Interviewer: The target is a heme-binding protein from Actinomycetes, possibly one domain of it: MTALSQALAIVEHVRTSAEESGLRVSCSVVDAQGHEIVTMRMDRATWFTPGIARVKAQTAAALKRDTSALGALREAFPDLLDQVGEQLSFTPTTLSGGVIHASGVAVGVSGAHPDQDVSLAKGAIAHVLDG

The starting nanobody, numbered sequentially, is: QVQLVQSGGGLVQAGGSLRLSCAASVRLSSLLNIGWYRQAPGKQRELVADIMIGVGTEYADSGKGRFTISRDNAKNTVYLQMNRLKPEDTAVYYCHALYLSGGLEEAWGQGTQVTVSS

The predicted pose of the binder on its target:
């Protein structure tokens, strides 16, 4: 399966799972080098959610960690994320919903409760990359 | 520029153990992340374990419960203890670090072969 085919399968899994739960989200997939592969916005997902999903995916790829774990990094090194953001095309986020796989592929989801965003991303990763 | 020098690896029978070492050219406290990836023949490189300094450790599912990452700050060295090795663990193992040096940078070790025979 190609990188694009995997990313399309990931966003489709997020889309169908979100619909089944009555959620409206956006999902972004980046490769291990942080290049965006695909960003999907469900119908009626709020206009800013694709951008937030993209930043979550890019942050997880750049810092090699789920975004939910980066709050501790900000506590330990308060200025670090700003310094990194000055050298990137985006400001890293500590908002939950950016999830990295062992392959380095990262998935960002935005538009639902933080726990739901994470669950959608992890479910798709497990189904497509581990399944 | 950070240099990572690996040692350890080799051939071992299934069920055996190996310890990999990775010495950094800088203090570990100056890194953001340090840990191990592996690449089996025909597969993508994948995370095995790492330490995010000031945050904690992360393990990939494939080695969880069998692999342990640790460090010796005095020697600027991280270790990967691999127990109950399986043929599926056969791969080239790479030490990896993420750090700031004028920008966000990565360093990779030279790689070491781990071969697990039945």
């Amino acid at each position: 399966m190609t990188a694009l085919s995997q990313a399309l399968a990931i966003v489709e899994h997020v889309r169908t799972s979100a619909e089944e739960s009555g959620l409206r989200v956006s999902c972004s997939v980046v490769d291990a080098q942080g290049h965006e592969i695909v960003t999907m916005r469900m119908d009626r997902a709020t206009w800013f959610t694709p951008g937030i999903a993209r930043v979550k995916a890019q942050t997880a790829a750049a810092l090699k960690r789920d975004t939910s774990a980066l709050g501790a990094l900000r506590e330990a090194f308060p200025d670090l994320l700003d310094q990194v953001g000055e050298q990137l095309s985006f400001t890293p986020t500590t908002l939950s919903g950016g999830v990295i796989h062992a392959s380095g592929v990262a998935v960002g989801v935005s538009g639902a409760h933080p726990d739901q965003d994470v669950s959608l991303a992890k479910g798709a990763i497990a189904h497509v990359l581990d399944g | 520029q950070v240099q990572l020098v690996q040692s350890g690896g080799g051939l071992v029978q299934a069920g055996g153990s190996l310890r990999l070492s990775c010495a950094a050219s800088v203090r570990l406290s100056s890194l953001l992340n340090i840990g191990w990836y592996r690449q089996a023949p025909g597969k993508q490189r994948e995370l095995v374990a790492d330490i995010m300094i000031g945050v904690g450790t992360e393990y990939a599912d494939s080695g969880k419960g069998r692999f342990t990452i640790s460090r010796d700050n005095a020697k600027n060295t991280v270790y990967l203890q691999m127990n109950r090795l399986k043929p599926e663990d056969t791969a080239v193992y790479y030490c990896h670090a993420l750090y700031l040096s004028g920008g966000l940078e990565e360093a990779w070790g030279q790689g070491t072969q781990v071969t697990v025979s039945s």

Designer: All structures and binding effects here are computed, and only experiments could confirm them.

Interviewer: What happens with Asp50 to Ala and Gly54 to Pro, both in the binder's CDR2?

Designer: The mutant scores below the starting design, our reference, and has no reliable pose. Alanine cannot keep Asp50's salt bridge to target Arg65, while proline restricts the backbone near target Phe77. Either could be responsible.

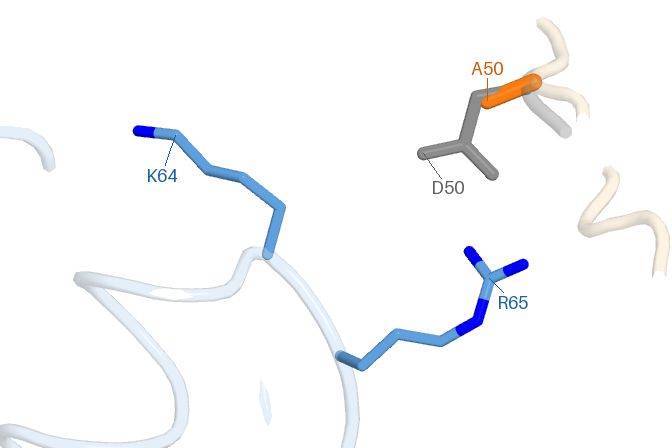
Asp50 to Ala, overlaid on the reference pose by target Lys64 and Arg65, with the old side chain gray, the new orange and target residues blue. Dashes in these pictures mark polar contacts in a single prediction; the discussion ignores those that don't recur across predictions.

Interviewer: And Ile53 to Phe, in the same loop?

Designer: The score is essentially unchanged, so the reference stays. Both side chains only graze target Leu73 and Phe77, and binder Met52 loses contact with target Leu70.

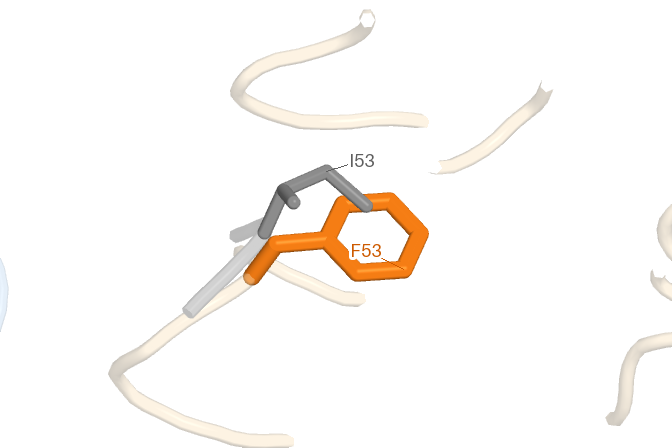
Ile53 to Phe, with no target residue close enough to draw.

Interviewer: What about Met52 to Ile with Gly54 to Tyr?

Designer: Predicted affinity decreases sharply, and the pose becomes uncertain. In the reference, Met52 lies against target Arg65, Leu70 and Leu73. Branched isoleucine may fit there poorly, or tyrosine may crowd the space glycine leaves.

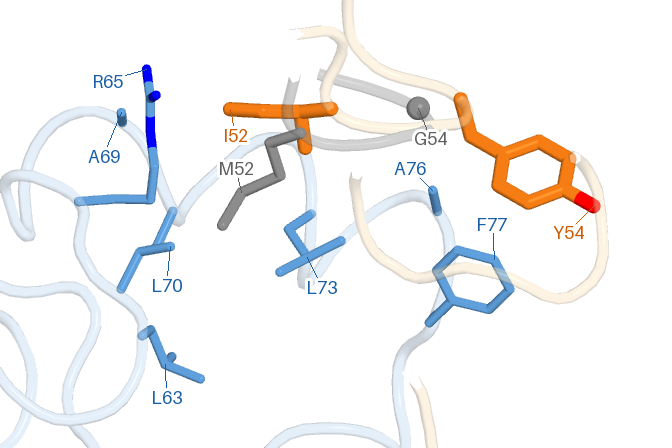
Met52 to Ile and Gly54 to Tyr, among target Leu63, Arg65, Leu70, Leu73 and Phe77.

Interviewer: Next is Val55 to Gly in CDR2, with Gly102 to Leu in CDR3.

Designer: It scores level with the reference, which stays. Valine's packing on target Ala72 and Leu73 disappears, as does the contact of binder Met52 with target Leu70, but binder Ile53 reaches target Phe77, perhaps compensating. Leucine, like glycine, only brushes target Gln87.

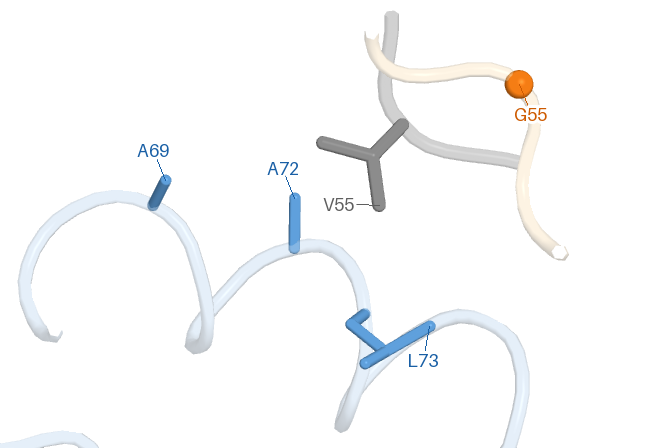
Val55 to Gly, beside target Ala69, Ala72 and Leu73.

Interviewer: How about Met52 to Gln with CDR3's Glu106 to Asp?

Designer: The calculation disfavors it and yields no dependable pose. Glutamine brings a polar group to the target leucines, and the shorter aspartate may strain Glu106's salt bridge with target Lys64. Their effects cannot be separated.

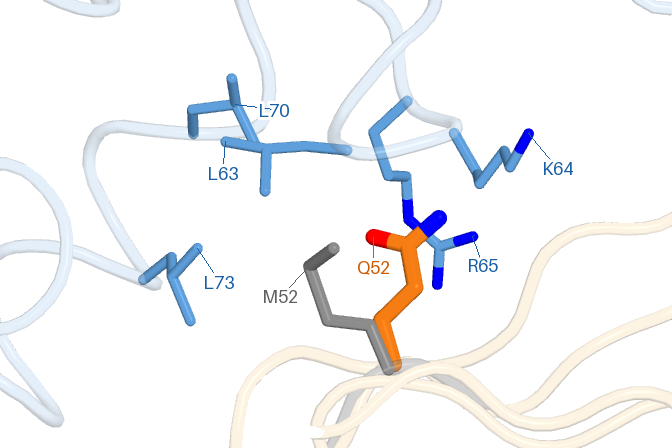
Met52 to Gln, overlaid on the reference pose near target Arg65, Leu70 and Leu73.

Interviewer: And Asn33 to Asp, in CDR1?

Designer: It is inferior by the score, with an uncertain pose. Asn33 lightly touches target Leu63, Lys64 and Arg65. An acid might seem suited to those positive charges, so the contacts leave this unexplained.

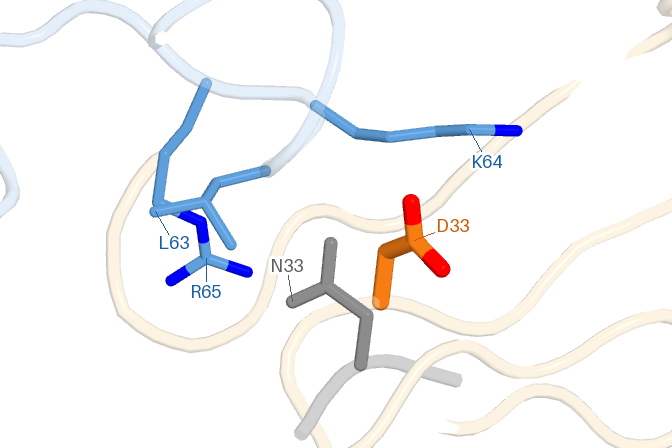
Asn33 to Asp, near target Leu63, Lys64 and Arg65.

Interviewer: What do Gly54 to Ala and CDR3's Leu100 to Phe do?

Designer: Predicted affinity increases greatly, making this the new reference. Ala54 rests on target Leu73, where glycine only skimmed nearby residues. Leu100 packed against target Val84 alone, whereas the broader ring also covers Leu80 and Gln83, plausibly burying more nonpolar surface. Binder Leu104 gains target Leu63, although binder Val55 loses its packing and Met52 leaves target Leu70.

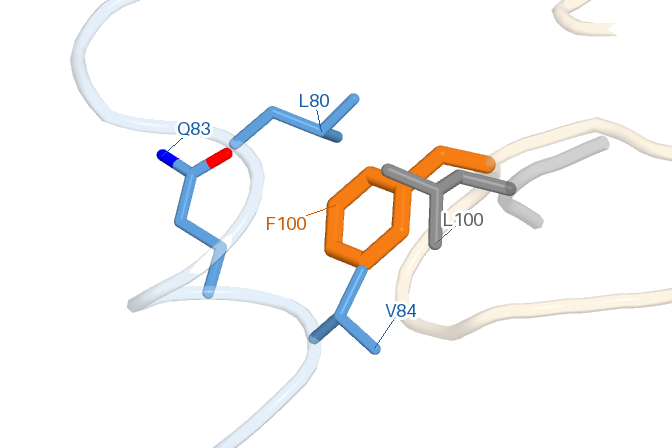
Leu100 to Phe, with target Leu80, Gln83 and Val84.

Interviewer: What if that mutant takes Ala54 to Gly alone?

Designer: It scores below the reference. Position 54 lets go of target Leu73, though binder Val55 regains it. Alanine's methyl group therefore seems to contribute, through packing or by steadying the loop, and we keep it.

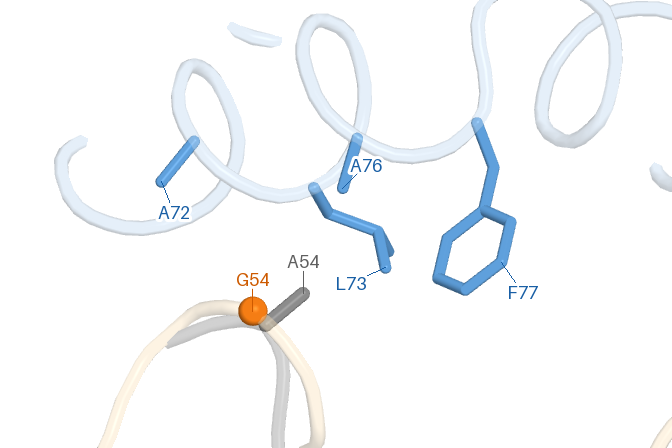
Ala54 to Gly, near target Ala72, Leu73, Ala76 and Phe77.

Interviewer: And Leu28 to Ile in CDR1, with Gly102 to Lys in CDR3?

Designer: The pair is favored by the calculation and joins the reference. Neither position contacts the target consistently, before or after, so the interface does not reveal why, or which mutation matters.

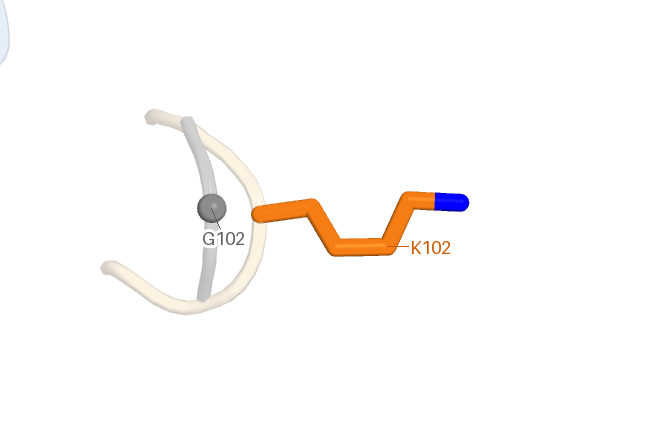
Gly102 to Lys, with no target residue within drawing range.

Interviewer: How does Ala54 to Ser fare with CDR3's Leu104 to Gln?

Designer: It is far inferior by the score, and its placement is unreliable. In the reference, Ala54 meets target Leu73, while Leu104 packs against target Ala62 and Leu63 and hydrogen-bonds through its backbone to Gln87. Both replacements put polar groups against nonpolar surface, a likely cost.

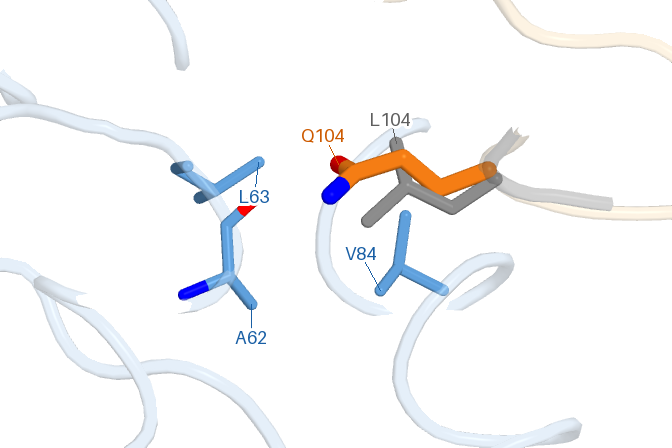
Leu104 to Gln, overlaid on the reference pose by target Ala62, Leu63 and Val84.

Interviewer: What about Leu98 to Met and Gly103 to Arg, both in CDR3?

Designer: The calculation is indifferent, and neither is kept. Methionine retains leucine's contact with target Leu63 and adds Lys64, which binder His96 also reaches, but binder Leu104 loses its packing. These changes may cancel. Arginine, like glycine, hardly meets target Gln87.

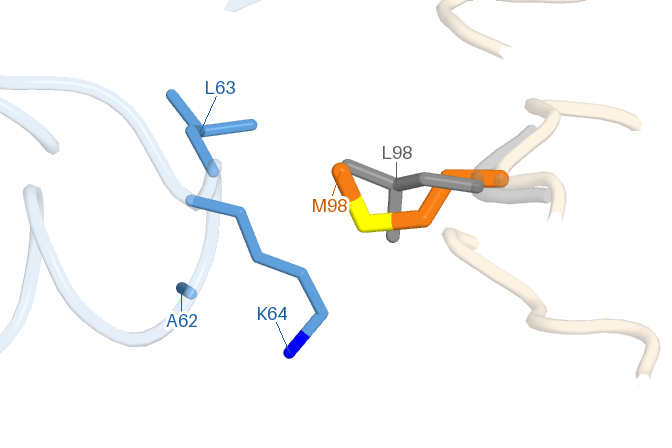
Leu98 to Met, beside target Ala62, Leu63 and Lys64.

Interviewer: And Phe100 to Leu by itself?

Designer: Predicted affinity decreases, so phenylalanine stays. Its packing across target Leu80, Gln83 and Val84 gives way to glancing contacts. Binder Leu104 also loses its hydrogen bond to target Gln87, though binder Ala54 gains target Phe77. The ring appears to fill this site better.

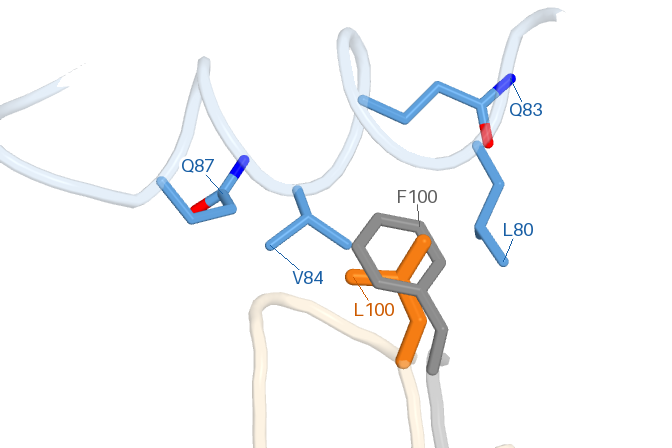
Phe100 to Leu, with target Leu80, Gln83, Val84 and Gln87.

Interviewer: What comes of Asp50 to Gln with Met52 to Phe?

Designer: The pair is computed to be strongly unfavorable, without a trustworthy pose. Both original residues engage target Arg65. Neutral glutamine cannot form the salt bridge, and a rigid ring may not fit where flexible methionine does.

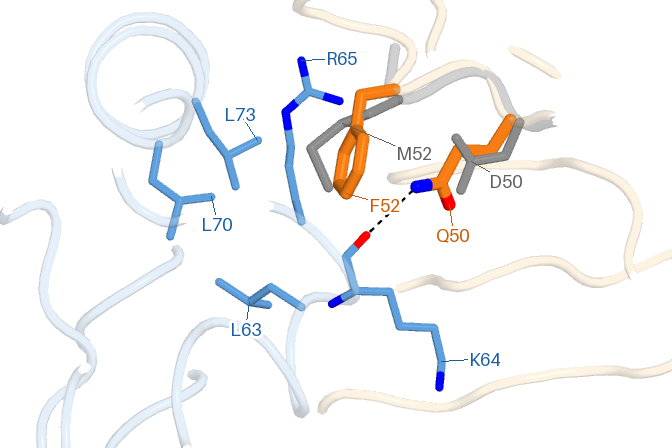
Asp50 to Gln and Met52 to Phe, near target Leu63, Lys64, Arg65, Leu70 and Leu73.

Interviewer: And Gly103 to Asp alone?

Designer: It scores far below the reference. Position 103 still just grazes target Gln87, while binder Leu104 loses target Ala62 and binder Met52 gains target Leu70. Those shifts hardly explain the drop. Since arginine was tolerated in a double mutant, negative charge may matter more than size.

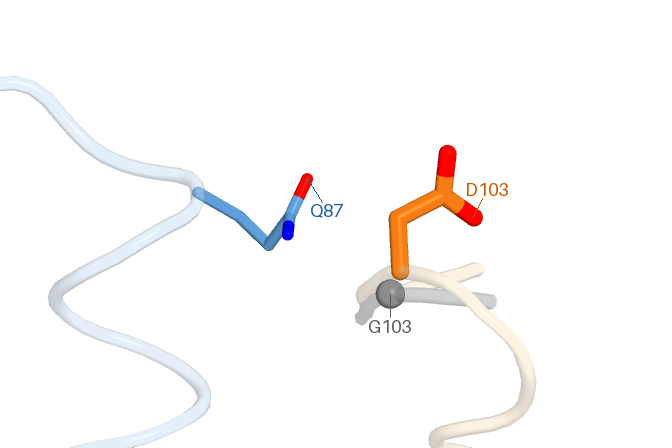
Gly103 to Asp, beside target Gln87.

Interviewer: What about CDR2's Gly56 to Gln with Gly103 to Gln?

Designer: The calculation strongly disfavors it. The backbone hydrogen bond from Gly56 to target Arg65 is lost, along with binder Ala54's contact with target Leu73. CDR2 may need glycine's flexibility, but Gln103, still only skimming target Gln87, could share the blame.

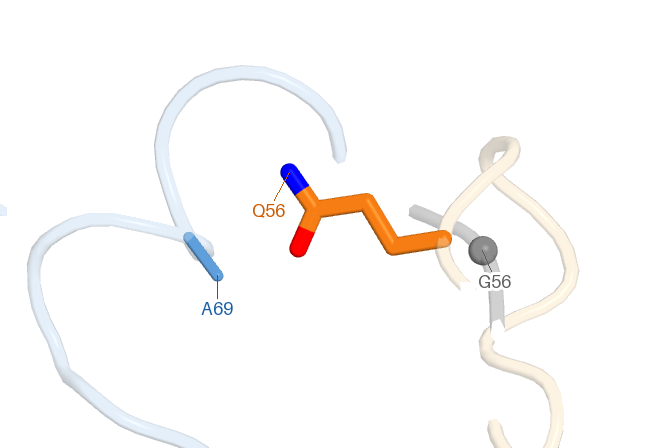
Gly56 to Gln, near target Ala69.

Interviewer: And Glu58 to Asn, in CDR2?

Designer: It is superior by the score and becomes the reference. Both residues lie against target Arg65, and glutamate formed no salt bridge there. The shorter, neutral side chain may let the loop settle differently: binder Met52 gains target Leu63 and Leu70, and binder Ile53 gains target Phe77, although Ala54 leaves target Leu73.

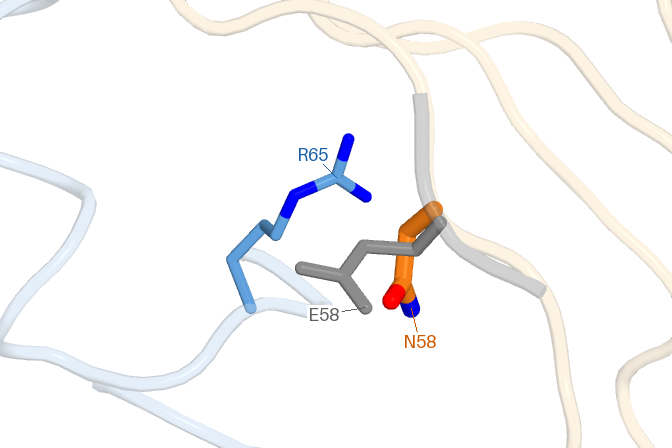
Glu58 to Asn, beside target Arg65.

Interviewer: Which design is best overall?

Designer: That mutant, which scores far above the start and has a confidently predicted interface. It carries Ile28, Ala54, Asn58, Phe100 and Lys102: QVQLVQSGGGLVQAGGSLRLSCAASVRISSLLNIGWYRQAPGKQRELVADIMIAVGTNYADSGKGRFTISRDNAKNTVYLQMNRLKPEDTAVYYCHALYFSKGLEEAWGQGTQVTVSS

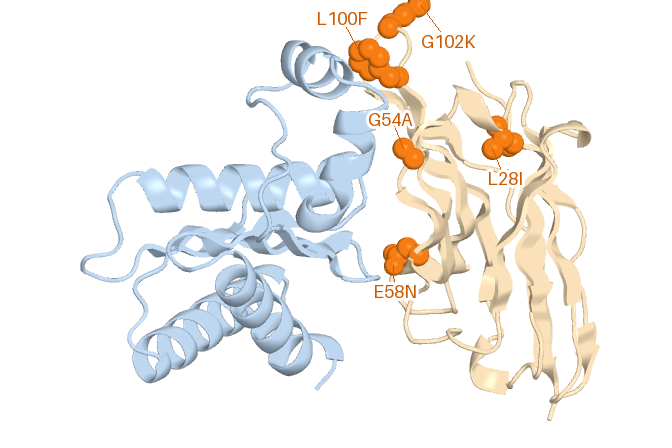
The final complex, with the target pale blue, the binder pale orange and the changed side chains as orange spheres.

Interviewer: What does this target want from a binder?

Designer: The predictions favor nonpolar packing alongside paired charges. An aromatic ring at binder position 100 covers target Leu80, Gln83 and Val84, with binder Leu32 also on Leu80. Binder Leu98, Leu104 and Met52 gather around target Leu63, and Ile53 meets target Phe77. Alanine is preferred to glycine at binder position 54, and asparagine to glutamate at 58.

Binder Asp50 and Glu106 pair with target Arg65 and Lys64, while binder Gly56 and framework Leu47 make backbone hydrogen bonds to target Arg65 and Ala102. Only Leu47 is untested among these, but the others were changed solely in double mutants, so their individual importance is inferred.

The calculations argue against aspartate at binder positions 33 and 103. More tentatively, they discourage replacing Met52, enlarging Gly56, or putting bulk, proline or polarity at 54 or polarity at 104.